User: The target is a YlbF family regulator from a Mollicutes bacterium, possibly just one domain of it.

Target sequence: MLDVLIKTDDTIDLIDQSDIIKSLKKLKKEIDKNDEVQMLISNFNKHKKKYENDLIITKQLSLAKEELYNHPLIYEYRKLFNELNLSILLFNTKILKLLNNKSNVCNNGV

Starting design, a 66-residue minibinder: SILERLEELARSDPENTVRVLIAAGRIAEVLLESADAIDPEAKETLEFIKSEFEQNAEILRSQSSN

Computed backbone of the complex, before any changes:
Amino acid sequence: MLDVLIKTDDTIDLIDQSDIIKSLKKLKKEIDKNDEVQMLISNFNKHKKKYENDLIITKQLSLAKEELYNHPLIYEYRKLFNELNLSILLFNTKILKLLNNKSNVCNNGV
Amino acid sequence: SILERLEELARSDPENTVRVLIAAGRIAEVLLESADAIDPEAKETLEFIKSEFEQNAEILRSQSSN
Repeated sequence: MLDVLIKTDDTIDLIDQSDIIKSLKKLKKEIDKNDEVQMLISNFNKHKKKYENDLIITKQLSLAKEELYNHPLIYEYRKLFNELNLSILLFNTKILKLLNNKSNVCNNGV
Repeated sequence: SILERLEELARSDPENTVRVLIAAGRIAEVLLESADAIDPEAKETLEFIKSEFEQNAEILRSQSSN
């Protein structure tokens, strides 16, 4: 099993074959061609840009965000996005500990 | 999960750490392709983390070439 992961680009192939990555890519394609979702995204971005310029949170911004995030395609996409994002944040913490332990052992092991 | 498997691979065999970091960077890149539309606040953090993975991979590669 590990040998398959190490073999030429096999790690990258494992990523592309992952169910979560496949699902994200499929949902992204559906989102990109859905006119209703694209209109919700555009409306949310319009109100968000106005907030960034004026620094005033409006009820219209809150409603636009709610309408976008409650759309079934966006809801599912964000669910998987957040799951994978949390996994990568946890991985980052663990890999940094692994790399730091390697550095700390360097000279003190003599 | 895929990230757990990658972490286990790096922990069990240090020679795989470079490939694991590159793979993790590719996963971050997948998220970055949609971050502007879906979660703009996550974009900056993901960019930093992806950069850290690539930088550490390069450091390790340069050490092993000696």

What is the site like?

Reply: It is almost entirely helical. The binder's three helices meet a largely hydrophobic surface that includes the target's Ile12, Ile15, Phe81, Leu84, Ile88, Phe91 and Ile95, with polar residues alongside. All structures and outcomes here are computed predictions, with no experimental check.

User: What happens with Phe53 to Ala in the binder's third helix?

Reply: Predicted affinity decreases. Phe53 rests against the target's Ile88, Phe91 and Asn92, while alanine keeps no consistent contact. The ring probably supplies hydrophobic coverage that a methyl group cannot.

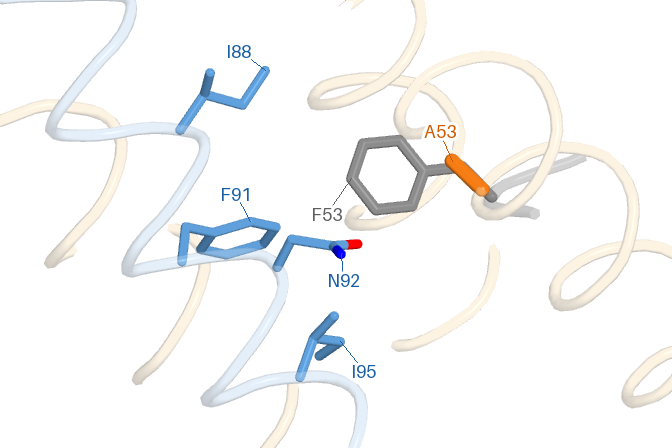
Phe53 to Ala near Ile88, Phe91 and Asn92, with the old side chain gray, the new one orange and target residues blue. Dashes in these pictures mark polar contacts in a single prediction; the text counts only contacts that most of the models share.

User: And Leu31 to Phe, in the second helix?

Reply: That is predicted to be very harmful. Leu31 lies against the target's Phe81, Leu84 and Asn85. Phenylalanine keeps Leu84 but otherwise meets Ile21 and Ile88, and the binder moves, its Val20 leaving the target's Phe91. The ring may be too bulky for this space.

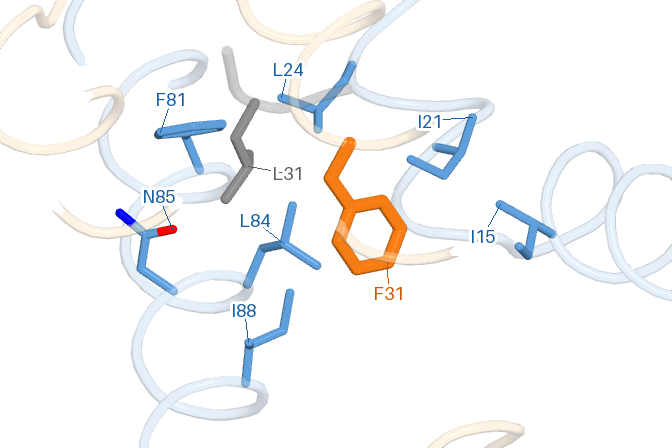
Leu31 to Phe among the target's Ile21, Phe81, Leu84, Asn85 and Ile88.

User: What about Ala23 to Met, Leu46 to Gln and Ile49 to Thr together?

Reply: Predicted affinity decreases sharply, and the binder cannot be placed reliably. Originally Ala23 touches the target's Thr11, Leu46 grazes Phe81, Asn85 and Ile88, and Ile49 meets Leu89 and Asn92. Crowding at 23 or added polarity in the third helix could be responsible.

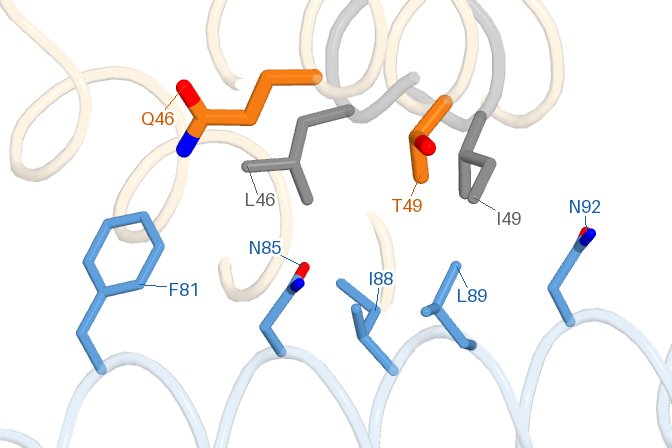
Ile49 to Thr and Leu46 to Gln, overlaid on the earlier pose near the target's Phe81, Ile88 and Leu89.

User: How does Leu21 to Ile fare?

Reply: The substitution is predicted to be harmful. Both side chains contact the target's Ile95, so the contacts offer no clear explanation. Isoleucine branches closer to the backbone, which may suit this second-helix position less well.

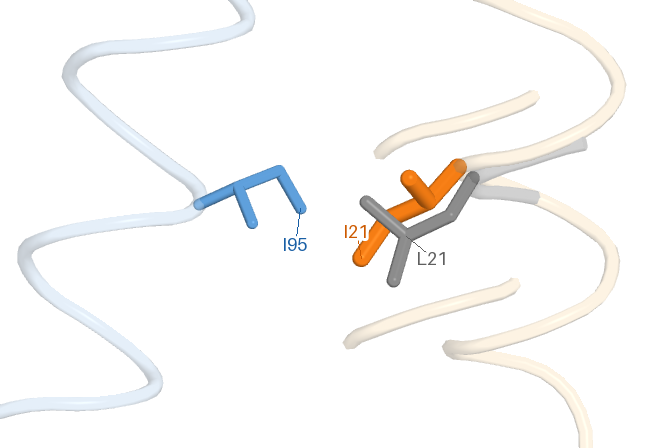
Leu21 to Ile beside the target's Ile95.

User: And Leu21 to Phe?

Reply: Predicted affinity decreases here too, although the ring keeps the target's Ile95 and adds Leu99. With both replacements faring worse, leucine's particular shape seems to matter more than extra reach.

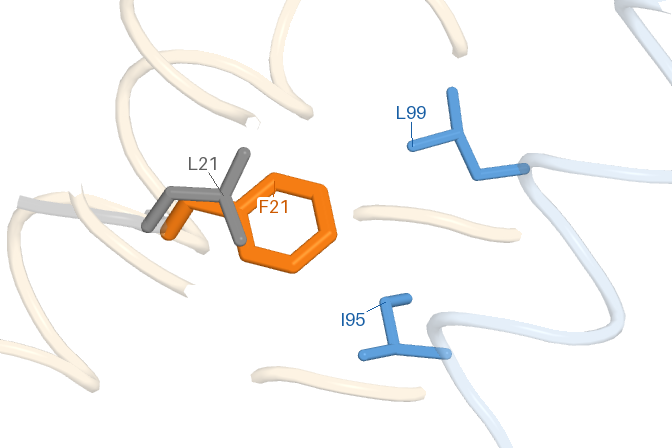
Leu21 to Phe with the target's Ile95 and Leu99.

User: What does a round of Val30 to Leu, Leu31 to Tyr and Leu60 to Val do?

Reply: The set is predicted to be harmful. Tyr31 meets the target's Ile21, Leu84 and Ile88, as phenylalanine did, and the binder again moves, pulling its Ile27 off the latter two. Position 30 stays at the fringe, and Val60 only brushes the target's Leu99, which Leu60 contacted fully. The ring at 31 is a likely, though not isolated, cause.

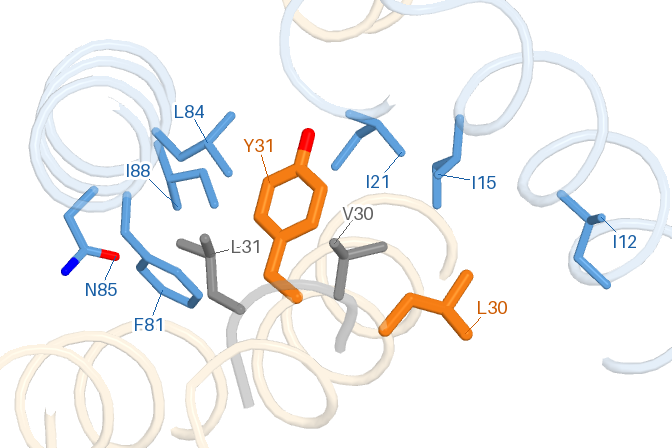
Leu31 to Tyr and Val30 to Leu near the target's Ile12, Ile21, Leu84 and Ile88.

User: How about Leu6 to Ile, Ala24 to His and Leu31 to Ile?

Reply: Predicted affinity decreases greatly, with no dependable binding arrangement. In the starting design, Leu6 skims the target's Thr11 and Phe91, Ala24 sits against Phe91, and Leu31 meets Phe81, Leu84 and Asn85. Histidine may not fit where alanine does, but any of the three could contribute.

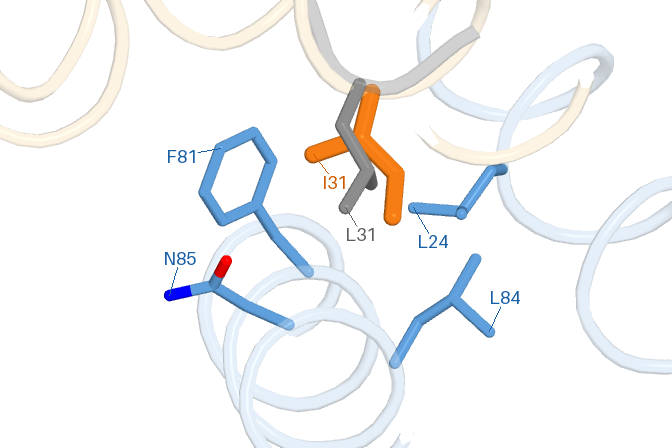
Leu31 to Ile, overlaid on the earlier pose near the target's Phe81, Leu84 and Asn85.

User: And Arg5 to Ile, Phe53 to Tyr and Leu60 to Phe?

Reply: These are predicted to be strongly harmful. Position 5 has no lasting target contact either way, and position 60 keeps the target's Leu99. Tyr53 hydrogen bonds to the target's backbone at Ile88 and Asn92 but loses Phe91. Alanine lost that contact too, suggesting it matters, though the other substitutions cloud the comparison.

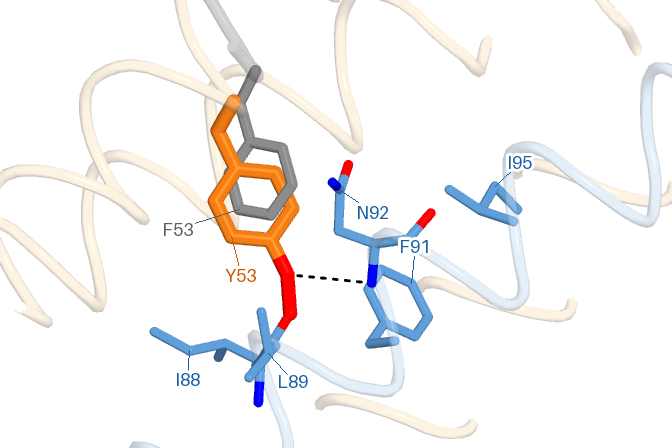
Phe53 to Tyr among the target's Ile88, Phe91 and Asn92.

User: What comes of Leu6 to Phe, Val20 to Ile and Asn56 to Leu?

Reply: Predicted affinity decreases steeply, and the binder's placement becomes uncertain. Leu6 and Val20 both lie by the target's Phe91, so enlarging them together might crowd it. Asn56 originally touches the target's Leu99, and the effect of leucine there cannot be separated out.

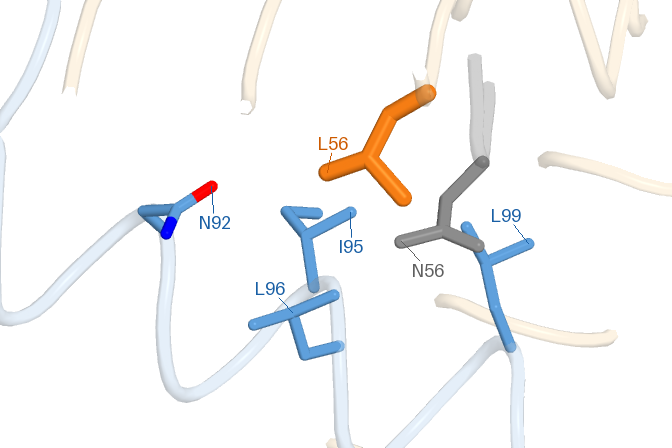
Asn56 to Leu near the target's Ile95, Leu96 and Leu99.

User: What about Glu33 to Asp, Ser34 to Tyr and Ile38 to Asp?

Reply: The combination is predicted to be very harmful. Ile38, in the loop after the second helix, lies against the target's Tyr77 and Arg78; aspartate abandons both for a backbone hydrogen bond with Lys48. Tyr34 keeps the target's Lys28 and Tyr77 and adds Lys25, while position 33 stays uninvolved. Replacing the loop's hydrophobic anchor with a charge is a plausible cause.

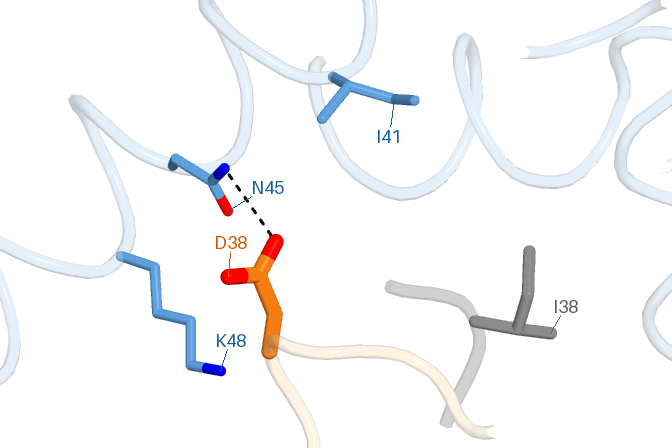
Ile38 to Asp near the target's Ile41, Asn45 and Lys48, with the old binder overlaid on the new pose.

User: In the first helix, what do Glu7 to Gln, Leu9 to Ile and Arg11 to Tyr do?

Reply: They are predicted to be harmless but bring no gain, so the starting design remains the best design so far. Gln7 keeps the target's Phe91 and Lys94. Position 9 exchanges the target's Leu5 for Asp3 and Ile6, retaining Leu2. Where Arg11 grazed the target's Leu98, tyrosine rests against it and bonds to the backbone of Lys94. Added contacts need not improve a prediction.

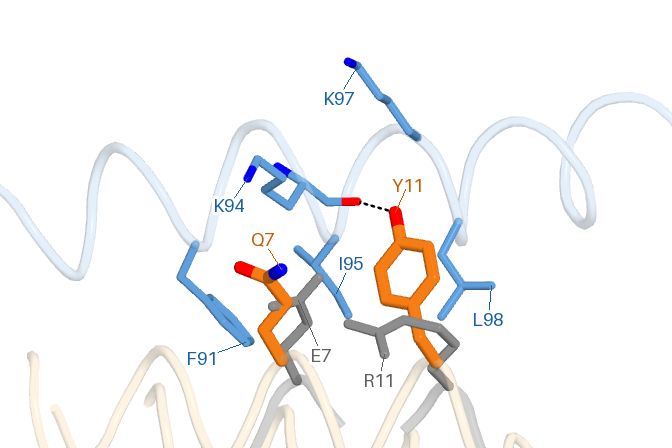
Glu7 to Gln and Arg11 to Tyr by the target's Phe91, Lys94 and Leu98.

User: And Leu9 to Arg alone?

Reply: Predicted affinity increases, making this the best design so far. Leucine touched the target's Leu2 and Leu5; arginine instead forms a salt bridge with Asp10 and lies along Leu14. A long side chain with a positive tip seems suited to these neighboring nonpolar and acidic residues. Arg9 is carried forward.

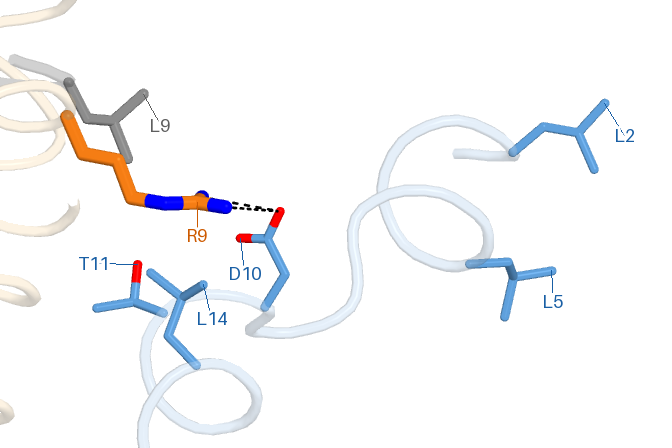
Leu9 to Arg with the target's Leu2, Leu5, Asp10 and Leu14.

User: On that design, what about Glu7 to Ile, Ala24 to Tyr and Ile38 to Phe?

Reply: Predicted affinity decreases drastically, leaving no trustworthy model of the complex. Beforehand, Glu7 and Ala24 both touch the target's Phe91, and Ile38 nestles among Ile74, Tyr77, Arg78 and Phe81. Both sets with a ring at 24 lose a reliable placement, suggesting limited room, though neither tests it alone.

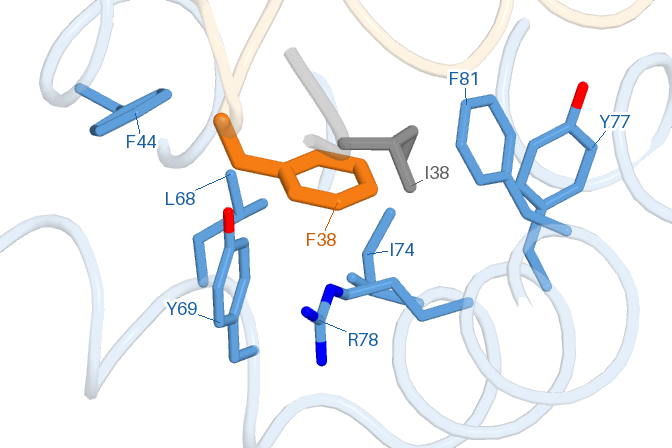
Ile38 to Phe, overlaid on the earlier pose among the target's Ile74, Tyr77, Arg78 and Phe81.

User: How do Arg5 to Val, Ala10 to Ile and Ile27 to Met fare?

Reply: They are predicted to be harmful. Position 5 still skims the target's Leu14, and Ile10 firms up a faint contact with Ile95. Ile27 bridges the target's Ile15, Leu84 and Ile88, whereas methionine meets Ile15 and Ile21. Losing that bridge between target helices may contribute.

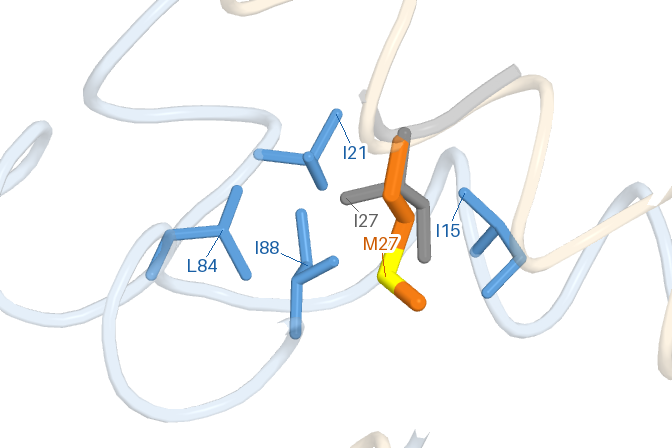
Ile27 to Met among the target's Ile15, Ile21, Leu84 and Ile88.

User: And Arg19 to Ala, Arg26 to Tyr and Val30 to Leu?

Reply: This round is predicted to be helpful, and all three join the best design so far. Arg19 only brushed the target's Thr11, while alanine sits against Lys7 and Thr8. Tyr26 keeps arginine's contact with the target's Ile12, adds Ile15, and hydrogen bonds to Asp16 and Lys25. Leu30 reaches the target's Ile21 and Lys25, where valine merely grazed Tyr77.

Removing positive charges near target lysines may help, but no substitution earns sole credit. Leu30 also appeared in the poorer variant with Tyr31, so context probably matters.

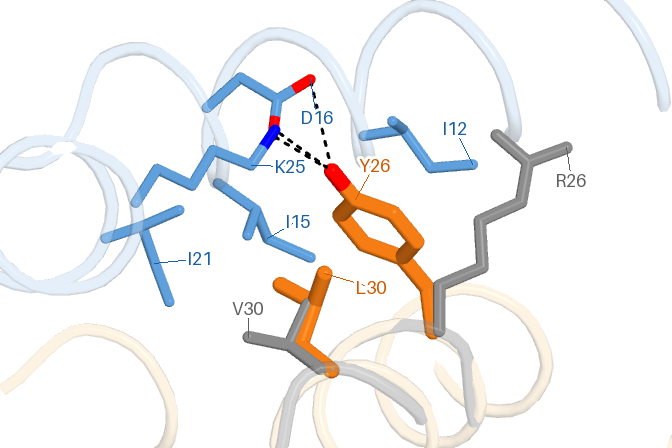
Arg26 to Tyr and Val30 to Leu near the target's Ile12, Ile15, Asp16, Ile21 and Lys25.

User: What does Ala23 to Gly do?

Reply: Predicted affinity is essentially unchanged, and alanine stays. Its methyl group touches the target's Thr11, while glycine only skims Thr11, Ile12 and Ile15. That small contact appears dispensable.

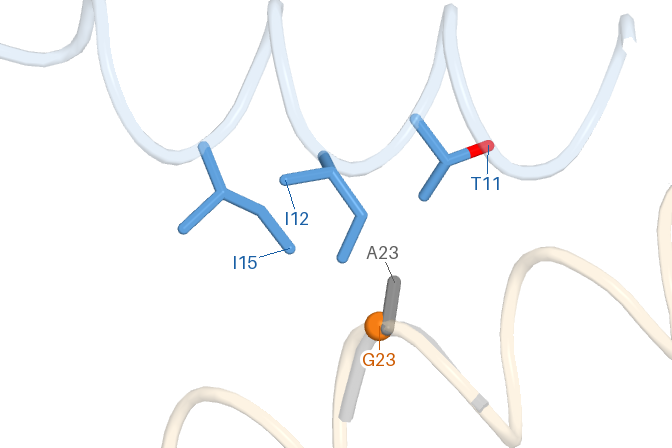
Ala23 to Gly by the target's Thr11, Ile12 and Ile15.

User: What about Val20 to Ala, Leu30 to Ala and Ile49 to Leu?

Reply: Predicted affinity decreases. Ala20 retains only a faint touch on the target's Phe91, and Ala30 loses Ile21 and Lys25. Leu49 adds the target's Ile88 and Leu89 to Asn92, but that apparently cannot offset trimming two hydrophobic side chains.

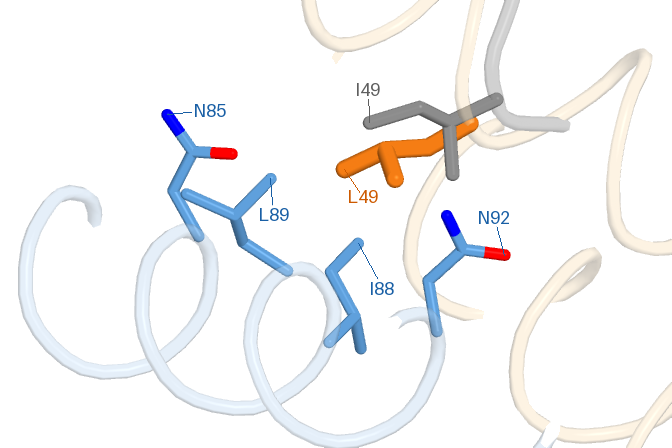
Ile49 to Leu near the target's Ile88, Leu89 and Asn92.

User: And Glu7 to Phe, Ser34 to Thr and Ala37 to Phe?

Reply: Together they are predicted to be helpful, and all are kept. Phe7 holds the target's Phe91 and Lys94, as glutamate did, and extends to Ile95 and Leu98. Thr34 preserves the hydrogen bond to the target's Tyr77 and also touches Lys28. In the loop, Ala37 touched the target's Ile41; Phe37 adds Phe44 and a backbone hydrogen bond with Tyr69. Broader hydrophobic coverage probably helps, though the individual shares are unknown.

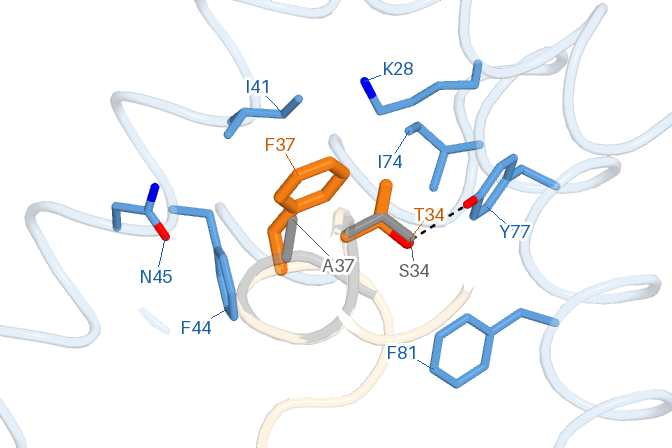
Ala37 to Phe and Ser34 to Thr near the target's Lys28, Ile41, Phe44 and Tyr77.

User: Which design is best overall?

Reply: That one, which combines Phe7, Arg9, Ala19, Tyr26, Leu30, Thr34 and Phe37. Its predicted affinity is far above the starting design's, and its interface is modelled with confidence.

Final sequence: SILERLFERARSDPENTVAVLIAAGYIAELLLETADFIDPEAKETLEFIKSEFEQNAEILRSQSSN

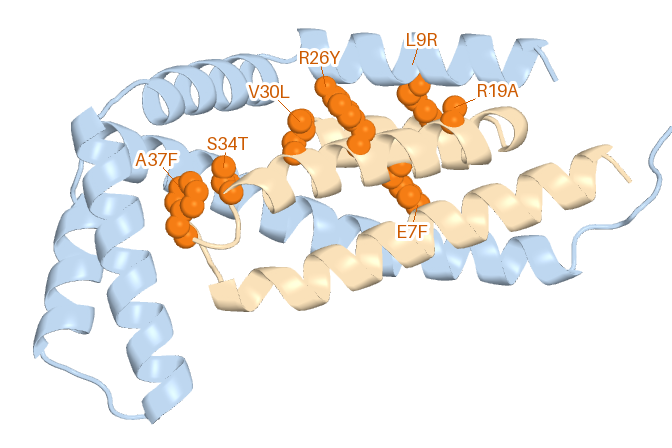
The final complex, with the target pale blue, the binder pale orange and side chains that differ from the start as orange spheres.

User: What does this target want from a binder?

Reply: The predictions favor a closely fitted hydrophobic core. The clearest evidence supports binder Leu21 against the target's Ile95, Leu31 against Phe81 and Leu84, and Phe53 against Ile88 and Phe91. Grouped substitutions also suggest keeping binder Val20, a small residue at 24, and isoleucines at 27 and 38.

Around that core, they favor arginine at 9, although its salt bridge is absent from the final model and only the contact with the target's Leu14 remains. As parts of combinations, they favor aromatics at binder positions 7, 26 and 37, alanine at 19, leucine at 30 and a small hydroxyl-bearing residue at 34.

They argue against rings at 21 or 31, isoleucine at 21 and alanine at 53, and more tentatively against bulk at 24 or a charge at 38. Throughout, they favor matching the core's shape over simply adding contacts.